# Substitutions in an antibody Fv against a DUF6514 family protein

The target was a DUF6514 family protein from Candidatus Pseudoruminococcus.

Target sequence: MKHYSITVTELYDDELKQLTIYGIEYSNGERKLVITDITEDYKRLKRLVDLCNELELEVSQLNDVVEDFLSE

Starting Fv, with heavy and light chains each numbered sequentially: VH: EVQLVQSGAEVKKPGESLKISCKASGYKYKFLLLGWVRQMPGKGLEWMGIINVDDSRSRYSPSFQGQVTISADKSISTAYLQWSSLKASDTAMYYCARESLTYPYYDYWGQGTLVTVSS VL: DIQMTQSPSSLSASVGDRVTITCQASQDIGDDLNWYQQKPGKAPKLLIYDANKLQTGVPSRFSGSGSGTDFTLTISSLQPEDIATYYCQQYYVPYPTTFGQGTKVEIK

Computed backbone of the complex, before any changes:
Amino acid sequence: MKHYSITVTELYDDELKQLTIYGIEYSNGERKLVITDITEDYKRLKRLVDLCNELELEVSQLNDVVEDFLSE
Amino acid sequence: EVQLVQSGAEVKKPGESLKISCKASGYKYKFLLLGWVRQMPGKGLEWMGIINVDDSRSRYSPSFQGQVTISADKSISTAYLQWSSLKASDTAMYYCARESLTYPYYDYWGQGTLVTVSS
Amino acid sequence: DIQMTQSPSSLSASVGDRVTITCQASQDIGDDLNWYQQKPGKAPKLLIYDANKLQTGVPSRFSGSGSGTDFTLTISSLQPEDIATYYCQQYYVPYPTTFGQGTKVEIK
Repeated sequence: MKHYSITVTELYDDELKQLTIYGIEYSNGERKLVITDITEDYKRLKRLVDLCNELELEVSQLNDVVEDFLSE
Repeated sequence: EVQLVQSGAEVKKPGESLKISCKASGYKYKFLLLGWVRQMPGKGLEWMGIINVDDSRSRYSPSFQGQVTISADKSISTAYLQWSSLKASDTAMYYCARESLTYPYYDYWGQGTLVTVSS
Repeated sequence: DIQMTQSPSSLSASVGDRVTITCQASQDIGDDLNWYQQKPGKAPKLLIYDANKLQTGVPSRFSGSGSGTDFTLTISSLQPEDIATYYCQQYYVPYPTTFGQGTKVEIK
């Protein structure tokens, strides 16, 4: 079962169409943890989410994984 | 700078066991993903599998599932590739490589471990 | 599983020539393809990622193109140090990653 999914935040400026920012959400039906505004790069974020699901990442490690992702 | 240092060359006989290692150093990240790649003499690259060194969870290529064991020791940032009973067809160069968390590629490679299995 | 087929298996070209290597996937993989260079006796080195993006430190004479099933690595002006075997690699989730069989490039 996939516990991690992509979140989408859209920022819109009437003068300028701004941007879409992606994040990651954990949910196991009882607990939910969301980290928003990680990157504008959909492919990199999708890579991260797919990896978290394939590795069956424990939610307690999610912040560390995101920190490493941003440090690369 | 990230460096991957592999154990030295091995000369073995069929039926013997073997465990080779890949030690990572010089990285600042909390997560370490190490893959193993086989290259038989005169042949191309074959992905064998990958391990998350931090939790020792591994995934294998279907071609290598059940043929080798990938394991890790987090305390020394080391991954291992192990055979319980070597065959002559296991003669090859074995590389370890670090997979980027941000990009799906291997950005750092070990020097390789040559394994020779012969009667 | 996704099979990657490279063409040609080997080639010989002169210094300064434009060299083209192709890689074909057995199914649509979008742009989920990397190119590696392996010089004799050395570990592979990443050249191109995501089909067409140049890795840091790689000379600009290398470029990648394509999407879907057909991909190309181009060396615009072959140099003596480009003697190597080149491999494509697909990473299309959820399939296990696979390499092409390689293309050996030699100087005439």

All structures here were modeled, so every effect on binding is a prediction, not a measurement.

## Heavy K28E and Y29F, light D31N

In the starting design, the initial reference, heavy K28 grazed target S71 and heavy Y29 lay against target D68, S71 and E72. Light D31 formed a salt bridge with target K43.

Together, these substitutions were predicted to weaken binding. Heavy E28 made no stable contact, heavy F29 only brushed target D68, and light N31 lost the salt bridge. Reduced packing and poorer charge pairing probably shared the blame.

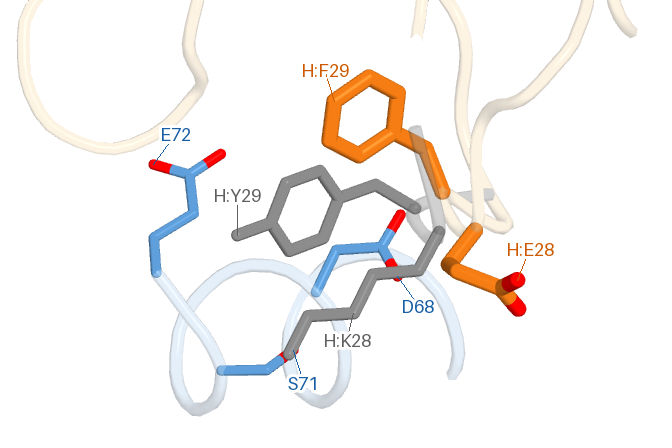
Heavy Y29F and K28E near target D68, S71 and E72, with old side chains gray, new ones orange and target residues blue. Dashes in these pictures mark polar contacts in a single prediction; the discussion ignores those that don't recur across predictions.

## Heavy R98K, light D31N and D50E

Heavy R98 paired with target E72, light D31 with target K43, and light D50 with target K43 and R44.

The expectation from the model was weaker binding. Heavy K98 lost its partner, and light N31 offered only a hydrogen bond. Light E50 kept its charge but, being longer, ended up near target D41, probably trading attraction for repulsion.

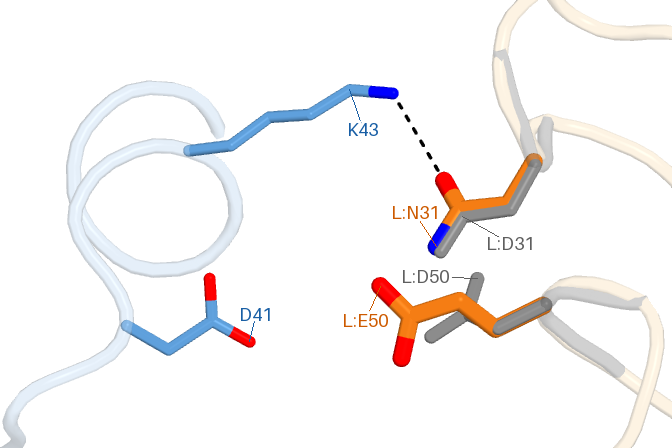
Light D50E and D31N near target D41 and K43, with the old binder superposed on the new pose.

## Heavy Y29R and F31D

Heavy Y29 rested on target D68, S71 and E72. Heavy F31 covered target L57, Q61 and V65, its backbone hydrogen-bonding to target D68.

Against this variant, the reference was predicted to be the far better binder. No reliable pose emerged, but a carboxylate at heavy 31 would plausibly suit neither the hydrophobic patch nor the nearby acids.

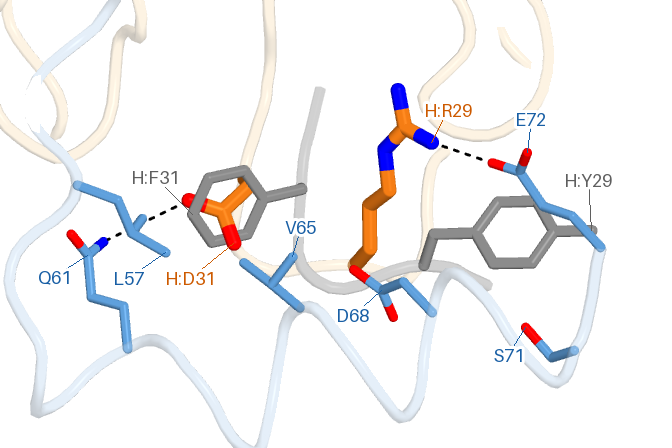
Heavy F31D and Y29R with target L57, Q61, V65, D68, S71 and E72.

## Heavy E99Y, Y103D and P104E

In CDR-H3, E99 formed a salt bridge with target R47, P104 packed against the same arginine, and Y103 leaned on target R44.

These changes greatly weakened predicted binding, and the complex could not be modeled with confidence. Adding acids beside arginines sounds favorable, but perhaps could not replace the tyrosine's packing and the proline's restraint of the loop.

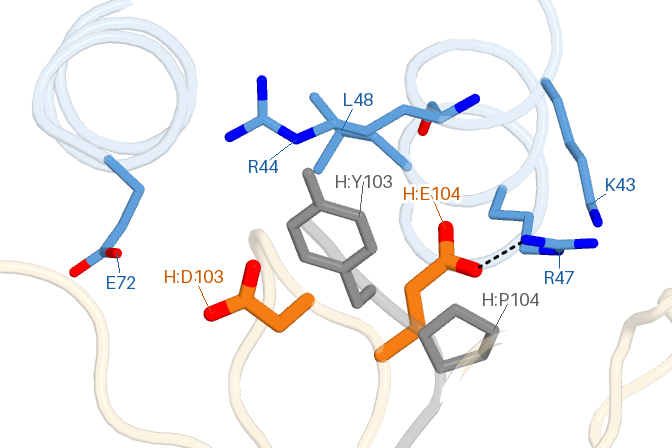
Heavy P104E and Y103D with target K43, R44, R47, L48 and E72.

## Heavy Y29E, light D31Q and D32K

Heavy Y29 sat on the target's acidic C-terminal end, while light D31 and D32 both paired with target K43.

With these substitutions, computed affinity fell sharply. The pose was uncertain, but in the original arrangement heavy E29 would face acids and light K32 a lysine, suggesting repulsion at both sites.

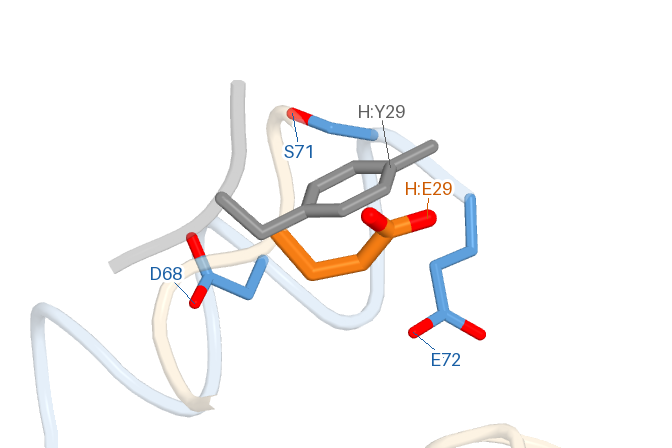
Heavy Y29E near target D68, S71 and E72, with the variant superposed on the earlier pose.

## Heavy Y29R and S100L

Besides heavy Y29, this variant changed heavy S100, which hydrogen-bonded to target E72 and, through its backbone, to target R47.

It showed reduced binding in the model. Heavy R29 gained a salt bridge to target E72, but heavy R98 lost its own, and heavy L100 kept neither hydrogen bond. The new charge seemed merely to replace an existing pairing.

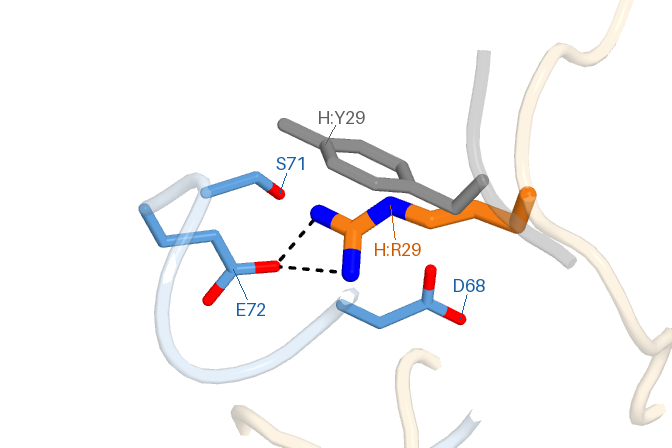
Heavy Y29R with target D68, S71 and E72.

## Heavy N52D and E99I, light Y91D

Heavy N52 and light Y91 only skimmed target L55 and K43, respectively, whereas heavy E99 paired with target R47.

The combination was predicted to leave binding about unchanged, so the reference stayed. Heavy I99 lost contact, but light D91 took over the salt bridge, and heavy D52 hydrogen-bonded to target Q61. Apparently either chain could supply the acid for target R47.

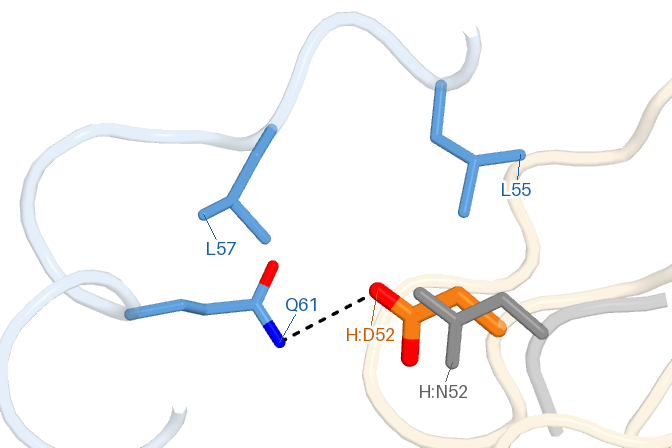
Heavy N52D with target L55, L57 and Q61.

## Heavy Y29F and P104F

Heavy Y29 contacted target D68, S71 and E72, and heavy P104 lay against target R47.

The modeling pointed to much weaker binding. Heavy F104 reached target L51 as well as R47, but heavy F29 again made little contact, and light D50 lost its bridge to target R44. The contacts hardly explained so large a drop; losing the proline may have unsettled CDR-H3.

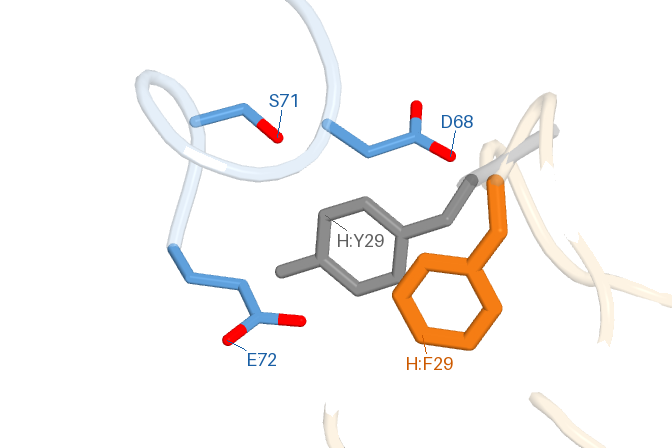
Heavy Y29F with target D68, S71 and E72.

## Heavy R59Y, L101F and T102L

Heavy R59 paired with target E54. Heavy L101 packed against target D68, and heavy T102 against target R44, F69 and E72. Both hydrogen-bonded to target E72, and T102 also to the backbone of target F69.

The reference was expected to outperform this variant by a wide margin. With no trustworthy pose, the cause remained open, although three polar or flexible side chains had given way to greasier or more rigid ones.

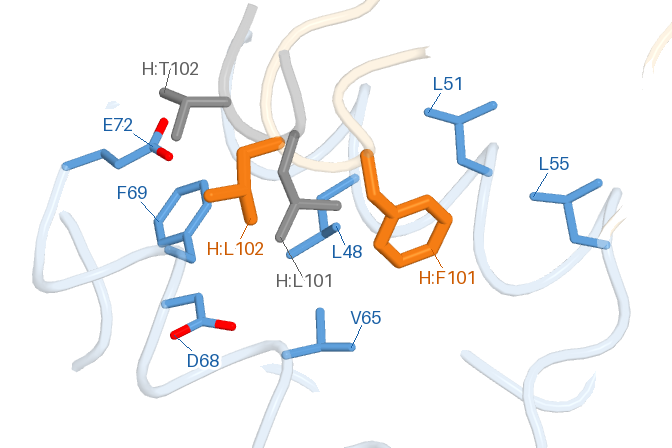
Heavy L101F and T102L with target L48, L51, L55, V65, D68, F69 and E72.

## Heavy R98D and T102A

Both original residues engaged target E72, heavy R98 by a salt bridge and heavy T102 by packing and hydrogen bonds.

This pair left modeled binding essentially as it was, and was not kept. Heavy D98 made no lasting contact, while heavy A102 still touched target F69 and E72 and made backbone hydrogen bonds to target R44 and E72. Both the salt bridge and the threonine hydroxyl thus looked dispensable.

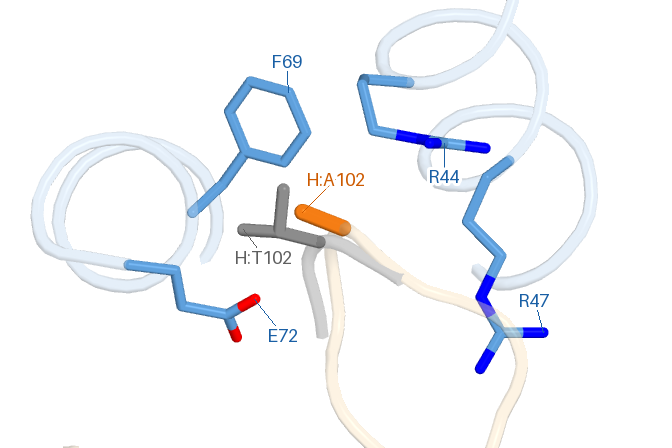
Heavy T102A with target R44, R47, F69 and E72.

## Heavy F31Y, L33I and P104V

Heavy F31 covered target L57, Q61 and V65, heavy L33 touched target L51, and heavy P104 met target R47.

With these changes, predicted affinity dropped steeply, and no dependable pose remained. Tight shape requirements were one possible reason, and this was another poor result without the proline, though no substitution was isolated.

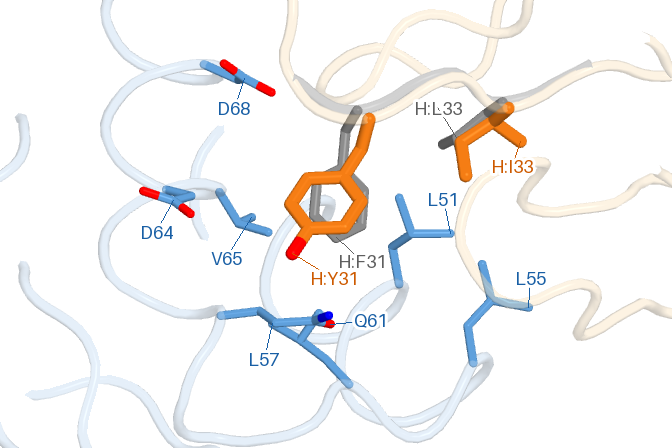
Heavy F31Y and L33I with target L51, L55, L57, Q61, D64, V65 and D68.

## Heavy F31N, light D31N

These substitutions replaced the heavy-chain ring over target L57, Q61 and V65 and one light-chain partner of target K43.

The variant showed greatly reduced computed binding and no convincing pose. Light D31N had appeared in milder losses, so my suspicion fell on heavy N31, perhaps too small to cover the patch.

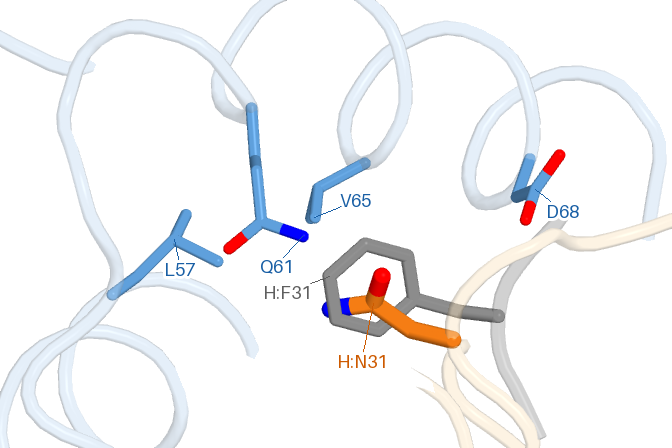
Heavy F31N with target L57, Q61, V65 and D68, the variant superposed on the earlier pose.

## Heavy F31H and T102Q

Heavy F31 offered its patch a purely nonpolar ring, and heavy T102 nestled among target R44, F69 and E72.

The pair was predicted to strengthen binding and became the reference. Heavy H31 packed against target D64 and V65 and added hydrogen bonds to target Q61 and D68. Heavy Q102 retained the hydrogen bond to the target F69 backbone. Histidine plausibly combined a compact ring with polarity suited to this site, though the two effects were not separated.

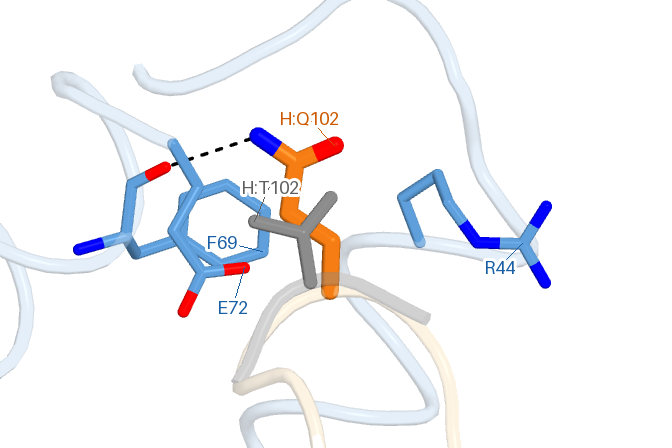
Heavy T102Q with target R44, F69 and E72.

## Light V93R and P94V

In CDR-L3, V93 rested against target D50, and P94 scarcely reached target E54.

The model suggested stronger binding, and both substitutions were carried forward. Light R93 found no steady partner, but light V94 packed against target D50 and L51, and light Y95 gained contact with target L51 and E54. The benefit probably came from the loop seating better on this helix.

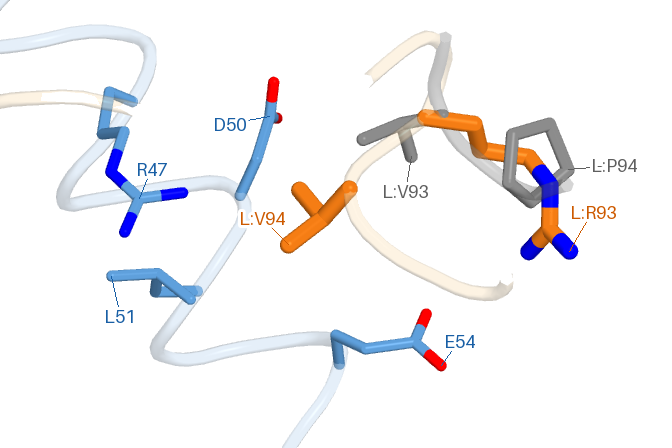
Light P94V and V93R with target R47, D50, L51 and E54, the old binder superposed on the new pose.

## Heavy L101M and Q102R, light Y95V

Heavy L101 touched target D68 and F69, with a backbone hydrogen bond to target E72. Heavy Q102 engaged target R44, F69 and E72, and light Y95 covered target L51, E54 and L55.

In the predictions this variant outperformed the reference and replaced it. Heavy M101 extended its contacts to target L48 and V65, heavy R102 packed against target R44, F69 and E72, and light V95 retained only target E54. Several hydrogen bonds disappeared, so deeper hydrophobic packing by methionine was a likely, though unisolated, contributor.

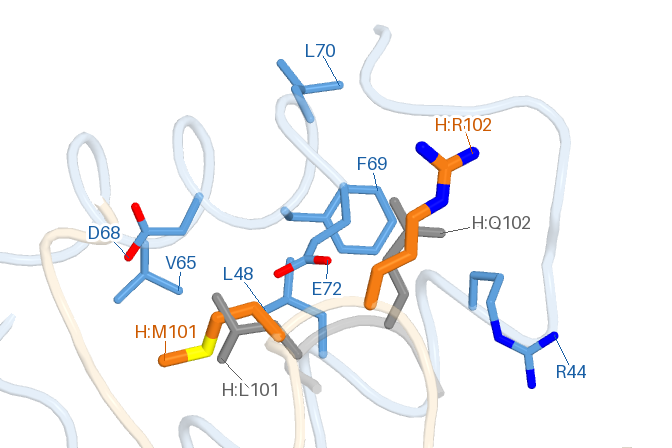
Heavy L101M and Q102R with target R44, L48, V65, D68, F69, L70 and E72.

## What the target favored

This last variant was the best overall, with a confidently modeled interface and far stronger predicted binding than the start. It carried heavy F31H, L101M and T102R and light V93R, P94V and Y95V.

Final sequence: VH: EVQLVQSGAEVKKPGESLKISCKASGYKYKHLLLGWVRQMPGKGLEWMGIINVDDSRSRYSPSFQGQVTISADKSISTAYLQWSSLKASDTAMYYCARESMRYPYYDYWGQGTLVTVSS VL: DIQMTQSPSSLSASVGDRVTITCQASQDIGDDLNWYQQKPGKAPKLLIYDANKLQTGVPSRFSGSGSGTDFTLTISSLQPEDIATYYCQQYYRVVPTTFGQGTKVEIK

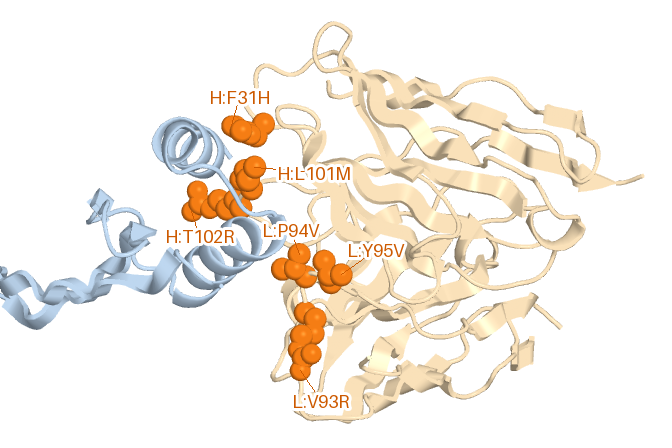
The final complex, with the target pale blue, the binder pale orange and side chains differing from the start as orange spheres.

The predictions favored hydrophobic contact with the target's helices: a flexible methionine at heavy 101 for target L48, V65 and F69, and heavy L33 and light V94 for target L51. Heavy 31 did best with a compact polar ring beside target Q61 and V65. Heavy 102 accepted several side chains, with its backbone bonding to target R44.

Around this center, the models favored complementary charges. Light D31, D32 and D50 met target K43 and R44, an acid from either chain met target R47, and heavy K30 and R57 faced target D64, E67, E56 and E58.

The predictions argued against acids near the target's acidic C-terminal end, lysine facing target K43, and lengthening light D50. Every variant replacing heavy Y29 or P104 also fared worse, though always alongside other substitutions.